Interviewer: How does a binder grip a site where an exposed strand edge lies beside a small greasy patch, with charges around the rim? That is the problem posed by the RRM domain of the La protein homolog from Drosophila melanogaster.

The target sequence is: RTAYAKGFPLDSQISELLDFAANYDKVVNLTMRKHYDKPTKSYKFKGSIFLTFETKDQAKAFLEQEKIVYKERELLRKWQVDYLKE

The starting nanobody is: AVQLQASGGGFVQPGGSLRLSCAASGFTVSDYTMGWFRQAPGKEREFVSAIIWGRGRTYYADSVKGRFTISRDNSKNTVYLQMNSLRAEDTATYYCAADHDFSIYAEFYEYWGQGTQVTVSS

The predicted pose of the binder on its target:
């Protein structure tokens, strides 16, 4: 019941992303994917998230929308399991 | 070293109130999602409440909504759980935890405090 979504601004904060996800349904987990940035010795947001809804049907509805635009960016969306197979 | 210290537990009668504290060292609480979990004997650790880093959006398990309030005091680097209208089923060891993201699942939290016991009984 976990979706992958890519295309978020790199300066996004988790509260903004949780507000966005609440428009679709009840979120039980949101992971902001990060990479380690050696120059700053810190982890930086990659622009993609894993998003878990309360039910699989809620996640399916999120993934089955033809197009989702966030801050004028079209989001790439797929099942987390499909993303991890790549 | 990162440390979380939960305190404030005790015995209380049904309908009573307690306030738990989670003092943090080694990081700033407003830079993390801070969560409370609880575990009764023989049961799995369950989500109680969380406060999200930054603007401080809050989340509550359905079983505690309207009775418990999570809050954060950045000047003391401490998170609180105000527990009102306590019931016998709230009896558990309460743990605070920290992570960079949000989850109701305990396995996603990176840092954990030791527990403080809350016992609600006549």
């Amino acid at each position: 019941r976990t979706a992958y979504a890519k295309g978020f601004p790199l300066d996004s904060q988790i509260s903004e992303l949780l507000d966005f996800a609440a428009n679709y349904d009840k979120v039980v987990n949101l992971t902001m994917r990060k990479h380690y940035d050696k120059p700053t010795k810190s982890y930086k947001f990659k622009g993609s998230i894993f998003l878990t809804f309360e039910t699989k049907d809620q996640a399916k509805a999120f993934l089955e929308q033809e197009k989702i635009v966030y801050k004028e960016r079209e989001l790439l969306r797929k099942w987390q399991v499909d993303y991890l197979k790549e | 070293a990162v440390q979380l210290q939960a305190s404030g537990g005790g015995f209380v009668q049904p309908g009573g109130s307690l306030r738990l504290s989670c003092a943090a060292s080694g990081f700033t609480v407003s830079d993390y999602t801070m969560g409370w979990f609880r575990q009764a004997p023989g049961k799995e650790r369950e989500f109680v409440s969380a406060i999200i880093w930054g603007r401080g959006r809050t989340y509550y398990a359905d079983s505690v909504k309207g009775r418990f309030t999570i809050s954060r005091d950045n000047s003391k680097n401490t998170v609180y759980l105000q527990m009102n209208s306590l019931r016998a089923e709230d009896t558990a060891t309460y743990y605070c935890a920290a992570d960079h993201d949000f989850s109701i699942y305990a396995e996603f939290y990176e840092y954990w405090g030791q527990g403080t016991q809350v016992t609600v009984s006549s």

Designer: It has to supply hydrogen bonds and nonpolar cover together. In the starting model, the binder's CDR3 loop pairs with the target strand at Val28 and Leu30, while CDR2 meets the target helix bearing Ile14, Leu18 and Asp19. Numbering is sequential along each chain, with no antibody scheme. Every structure and outcome here is a computed prediction, not a measurement.

Interviewer: What happens with Thr33Val, in the binder's CDR1?

Designer: It is expected to reduce affinity. Thr33 has no stable contact with the target, yet the mutant cannot be placed reliably. The contacts do not explain this, and threonine stays.

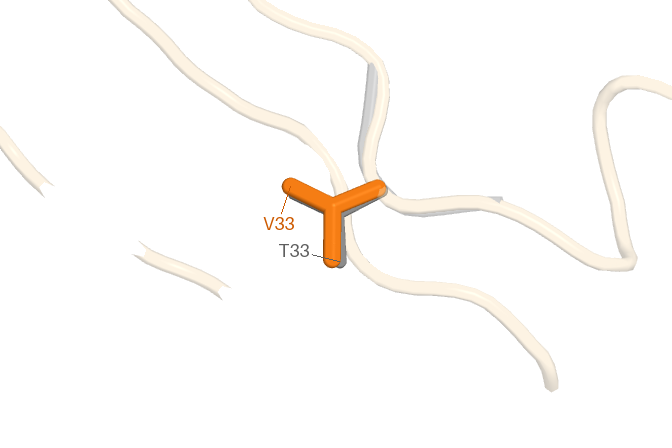
Thr33Val overlaid on the earlier pose, with the old side chain gray and the new orange; target residues, blue in close-ups, are too distant to appear. These views use one predicted model apiece and draw its polar contacts as dashes; the discussion ignores those that don't recur across predictions.

Interviewer: And Arg55Thr in CDR2 with Asp101Ser in CDR3?

Designer: Predicted affinity is about unchanged, so neither is kept. Thr55 rests against the target's Ser15, which arginine only grazed. Ser101 gives up the salt bridge to target Lys34 but still touches Thr31 and hydrogen-bonds to the Met32 backbone. That bridge may be dispensable, though other contacts shift too and could compensate.

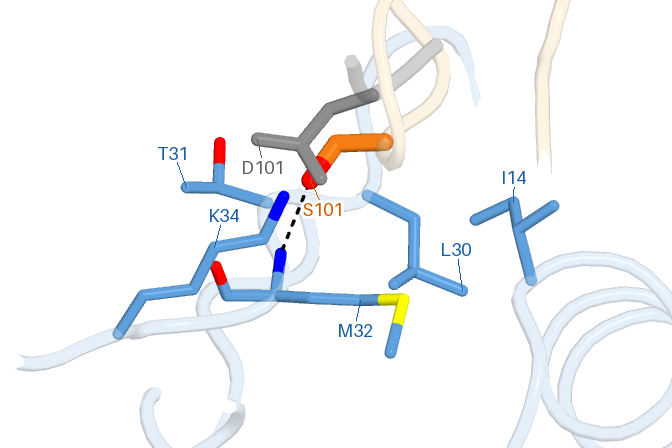
Asp101Ser beside target Thr31, Met32 and Lys34.

Interviewer: What about Asp101Glu with Ser103Met, both in CDR3?

Designer: The calculation disfavors the pair, and no dependable binding mode emerges. Glutamate keeps the charge but may overreach the target's Met32 backbone, while methionine lacks the hydroxyl with which Ser103 can bond to target Asn29. Either could be responsible.

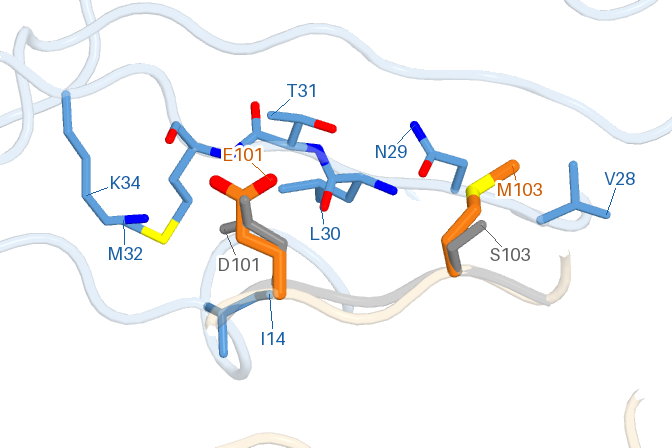
Asp101Glu and Ser103Met overlaid on the earlier pose, near target Asn29, Met32 and Lys34.

Interviewer: How does Arg57Asp in CDR2 fare with Phe108Tyr in CDR3?

Designer: This mutant is expected to enhance affinity and becomes the working design. That is surprising, since position 57 trades a salt bridge with target Asp19 for a like charge beside it. However, Tyr108 now lies against target Asn29, which phenylalanine hardly reached, and the binder's Arg55 settles onto Ser15. The binder's Phe102 also shifts from target Leu18 to Val27. The new packing may outweigh the repulsion, but neither swap can be credited alone.

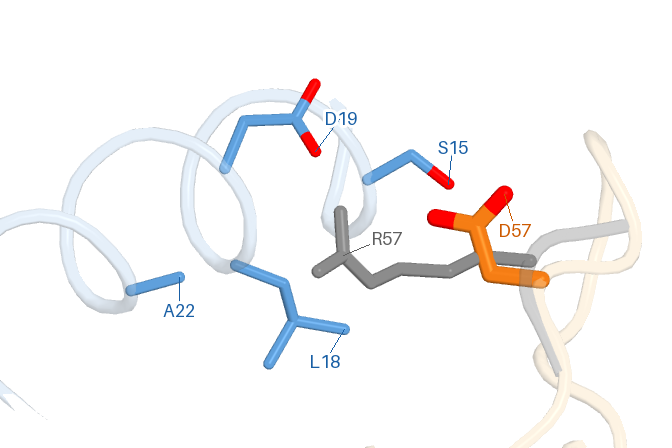
Arg57Asp beside target Ser15, Leu18 and Asp19.

Interviewer: From there, what of Asp57His with Phe102Ile in CDR3?

Designer: They are expected to hurt badly, leaving the binder's placement uncertain. Histidine removes the negative charge near target Asp19, which looks harmless. Phe102, though, covers target Val27 and Val28 and pairs its backbone with Leu30. A branched isoleucine may fit that spot poorly, although this mutant cannot separate the two swaps.

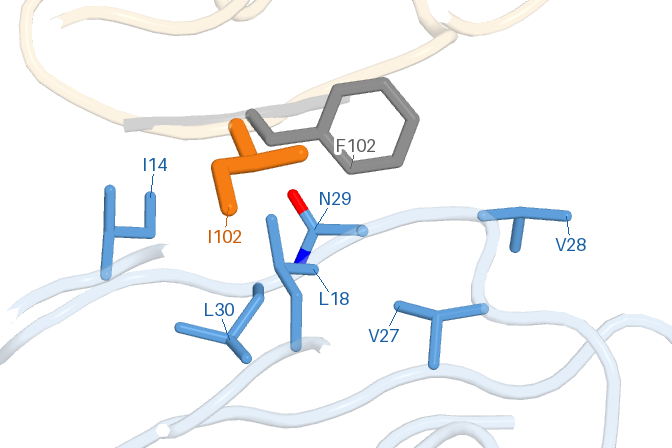
Phe102Ile overlaid on the earlier pose, among target Leu18, Val27, Val28 and Leu30.

Interviewer: And Tyr59Met alone, in CDR2?

Designer: It is strongly disfavored by the calculation. Tyr59 leans on Leu18 of the target helix, and with methionine there is no convincing complex. Being hydrophobic is apparently not enough; a broad, rigid ring probably covers that leucine better than a flexible chain.

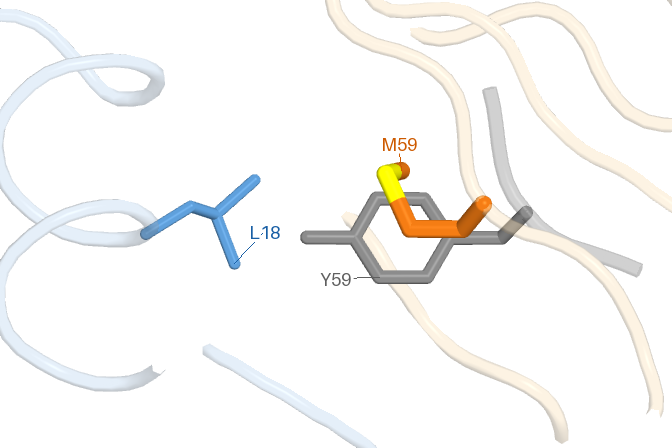
Tyr59Met beside target Leu18.

Interviewer: What do Asp101Leu and Tyr105Val do in CDR3?

Designer: They are expected to reduce affinity sharply, and the model finds no clear arrangement. Leucine's side chain cannot reproduce aspartate's bonds to the target's Met32 backbone and Lys34. Valine offers less reach than the tyrosine lying over target Val28 and Asn29. Both losses may contribute.

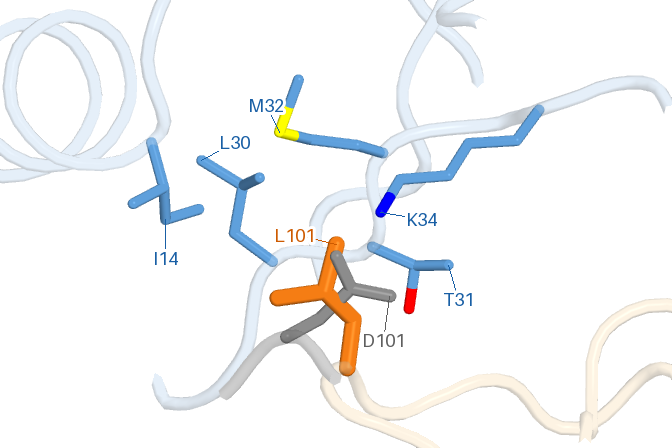
Asp101Leu beside target Thr31, Met32 and Lys34.

Interviewer: What about Ser103Tyr by itself?

Designer: That is expected to hurt a great deal. Ser103 sits snugly against target Asn29 and hydrogen-bonds to it, whereas the mutant has no trustworthy fit. Both of its neighbors in CDR3 pair with the target backbone, so I infer there is little room for a large ring, even one with a hydroxyl.

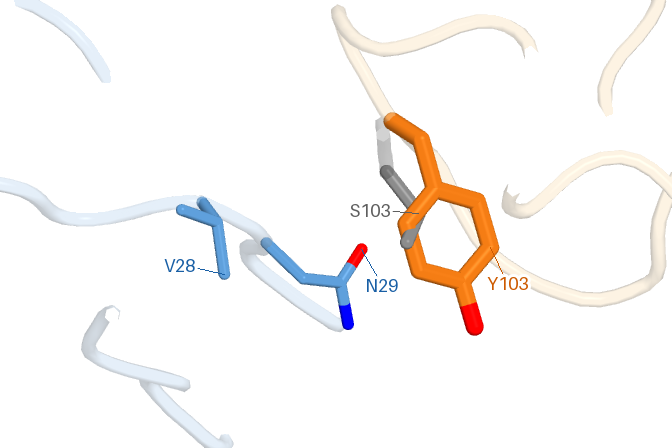
Ser103Tyr beside target Val28 and Asn29.

Interviewer: And Arg55Lys in CDR2 with Ile104Val in CDR3?

Designer: The calculation strongly disfavors them, conservative as they look. In the working design, Arg55 touches target Ser15 and forms a salt bridge with Asp19, while Ile104 meets target Val28 through both side chain and backbone. The mutant cannot be positioned with confidence. Lysine's different bonding geometry or valine's smaller surface could be the cause.

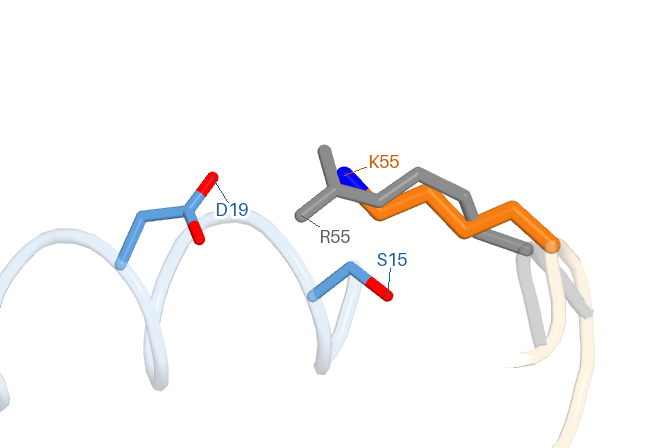
Arg55Lys overlaid on the earlier pose, near target Ser15 and Asp19.

Interviewer: How does Trp53Tyr fare in CDR2?

Designer: It makes no appreciable difference to the prediction, so tryptophan stays. Either ring lies against target Ile14. The binder's Phe102 regains contact with target Leu18, without evident benefit.

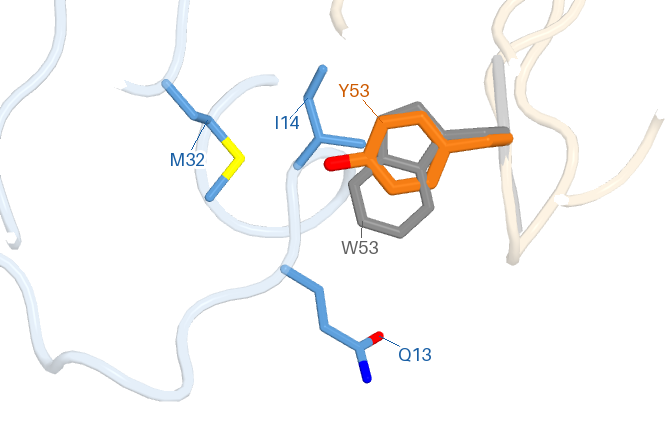
Trp53Tyr beside target Gln13, Ile14 and Met32.

Interviewer: And Trp53Ser at the same position?

Designer: It is expected to help, and joins the working design. Serine only brushes target Ile14 and Ser15, so a ring here seems unnecessary. The binder's Asp62 moves away from the like-charged target Glu54, and Phe102 reaches Leu18. Tyrosine also restored that Leu18 contact, so it cannot be the whole explanation. Perhaps a small residue lets the loops settle more comfortably.

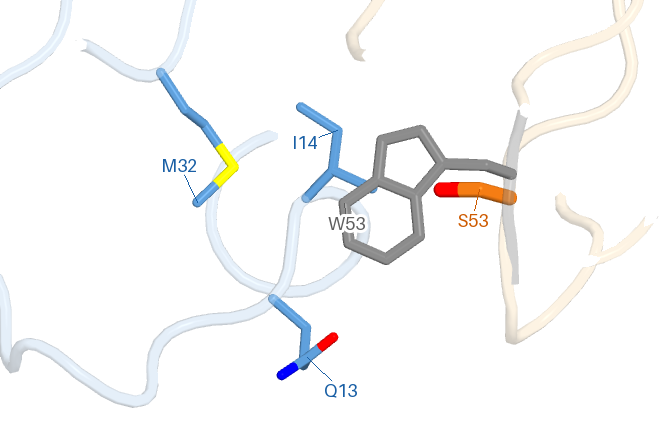
Trp53Ser beside target Gln13, Ile14 and Met32.

Interviewer: What does Phe102Leu do alone?

Designer: It is expected to reduce affinity greatly. Phe102 now spans target Leu18, Val27 and Val28, linking helix and strand, and the leucine mutant has no well-defined docking. This isolates the position and suggests that the ring's size and flat shape matter, consistent with the earlier isoleucine mutant.

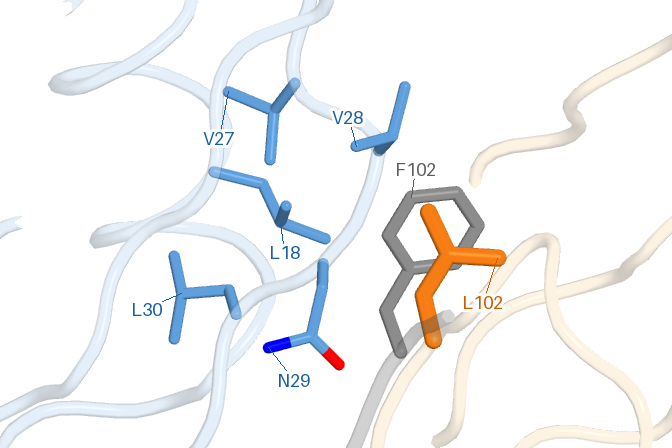
Phe102Leu overlaid on the earlier pose, among target Leu18, Val27, Val28 and Leu30.

Interviewer: What about His100Tyr with Asp101Ile in CDR3?

Designer: The pair is disfavored by the calculation. Tyr100 presses against target Lys34, which histidine only skimmed. Ile101 still touches target Thr31 but loses the Met32 packing, the hydrogen bond to its backbone and the Lys34 salt bridge. The added packing seems not to repay those losses.

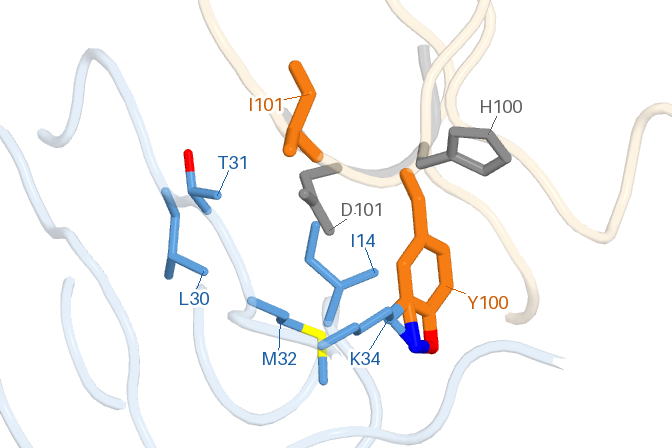
Asp101Ile and His100Tyr beside target Thr31, Met32 and Lys34.

Interviewer: And Arg55His with Ile104Val?

Designer: They are expected to hurt severely, with no reliable complex. Histidine is shorter than arginine and mostly neutral, so it is a doubtful partner for target Asp19. Valine again trims the side chain facing target Val28. Both mutants containing Val104 also replace Arg55, so the blame remains unresolved.

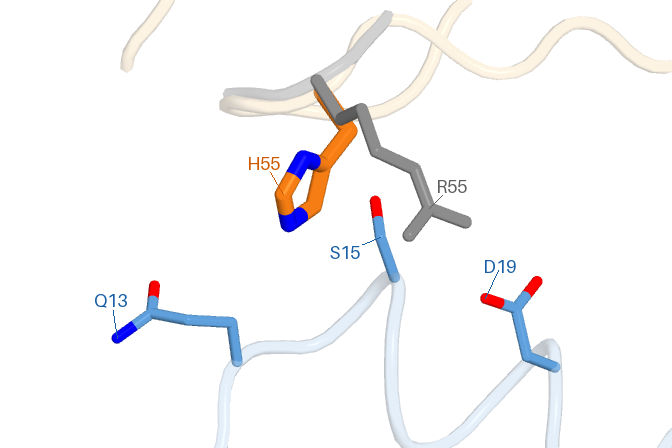
Arg55His overlaid on the earlier pose, near target Gln13, Ser15 and Asp19.

Interviewer: How do Ile104Met and Tyr105Arg fare in CDR3?

Designer: They are favored by the calculation, and both enter the working design. Met104 preserves the packing and backbone bond with target Val28 and also reaches Lys26. Arg105 lies against Val28 as tyrosine did, although the binder's Phe102 loses its contact there. Methionine's longer reach is a plausible reason for the gain, but arginine may contribute too.

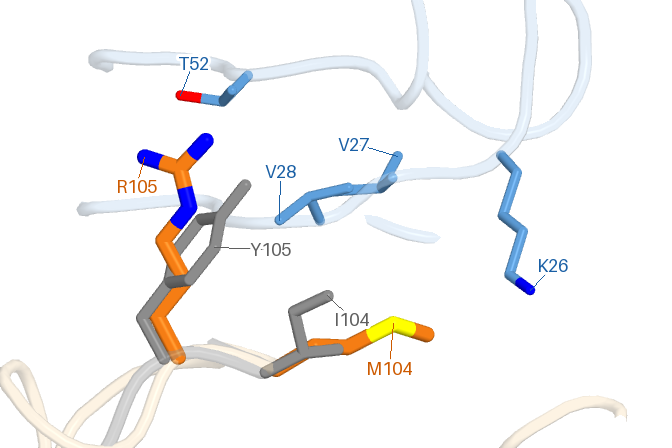
Ile104Met and Tyr105Arg beside target Lys26, Val27, Val28 and Thr52.

Interviewer: What of Asp101Gly with Phe102Tyr?

Designer: That mutant is expected to reduce affinity substantially. Glycine gives up aspartate's hold on target Thr31, Met32 and Lys34, and merely grazes Ile14 and Leu30. Tyr102 keeps target Leu18 and the backbone bond to Leu30 but loses Val27. Missing polar bonds, a looser loop or a hydroxyl in a greasy spot could each play a part.

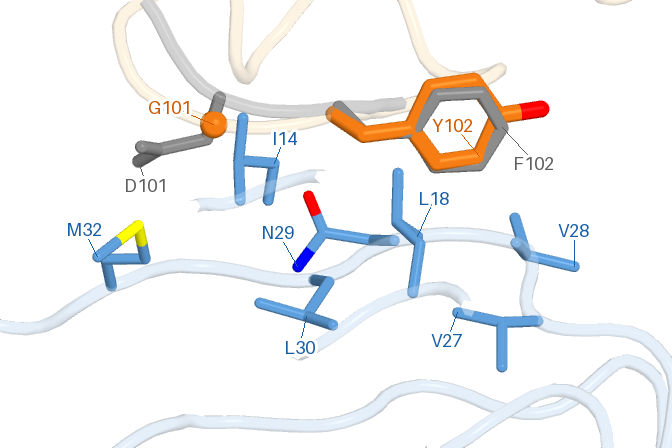
Phe102Tyr and Asp101Gly among target Leu18, Val27, Leu30 and Met32.

Interviewer: And Ser103Leu with Arg105Tyr?

Designer: The calculation disfavors them heavily and cannot settle on a placement. Leucine removes the side-chain hydrogen bond to target Asn29, while position 105, facing target Val28, returns to its starting residue. Tyrosine was tolerated there earlier, so I suspect the leucine, though that was before Met104 came in.

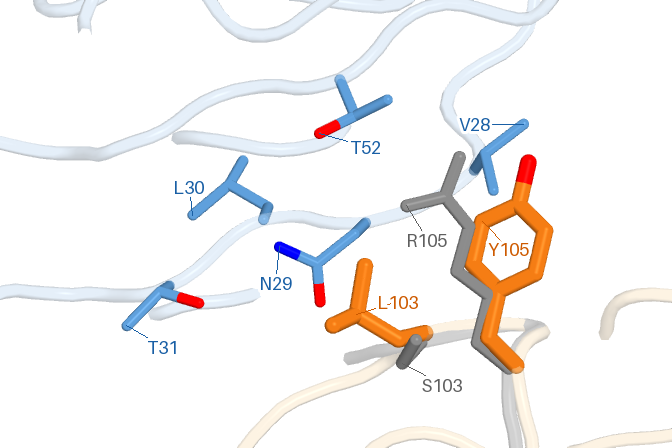
Ser103Leu and Arg105Tyr overlaid on the earlier pose, near target Val28, Asn29 and Thr52.

Interviewer: Which design comes out best overall?

Designer: The one carrying Trp53Ser, Arg57Asp, Ile104Met, Tyr105Arg and Phe108Tyr. It is predicted to be far better than the start, with moderate confidence in its interface.

Its sequence is: AVQLQASGGGFVQPGGSLRLSCAASGFTVSDYTMGWFRQAPGKEREFVSAIISGRGDTYYADSVKGRFTISRDNSKNTVYLQMNSLRAEDTATYYCAADHDFSMRAEYYEYWGQGTQVTVSS

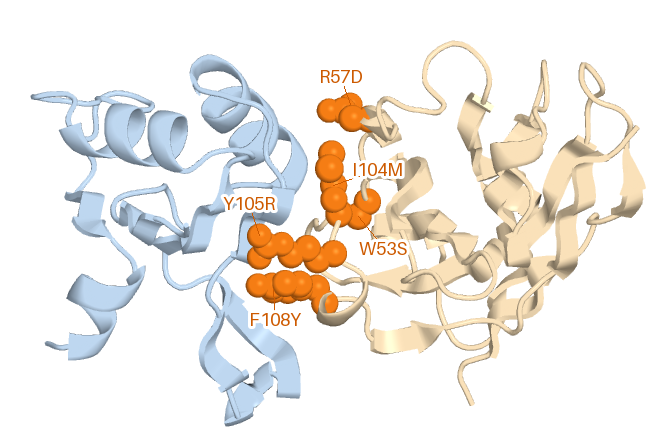
The final complex, with the target pale blue, the binder pale orange and side chains that differ from the start as orange spheres.

Interviewer: So what does this target want from a binder?

Designer: The predictions favor a CDR3 that pairs its backbone with the target strand, through binder positions 102 and 104 opposite Leu30 and Val28. They favor phenylalanine at 102, reaching target Leu18 and Val27, flanked by short polar residues: aspartate, or possibly serine, at 101 for the Met32 backbone, and serine at 103 for Asn29. The binder's Met104 and Arg105 are favored as a pair, as are Asp57 and Tyr108.

Against the helix, the favored binder keeps Ile52 and the Tyr59 ring on target Leu18, Arg55 beside Asp19, and a small serine at 53. Like charges at the rim appear tolerable, since the final model still places binder Asp57 near target Asp19 and binder Asp62 near target Glu54.

The predictions argue against exchanging the rings at 59 or 102 for aliphatic chains, adding bulk at 103, or putting valine at 33. Less certainly, because those swaps come in pairs, they also discourage valine at 104 and side chains at 101 that cannot make a short hydrogen bond.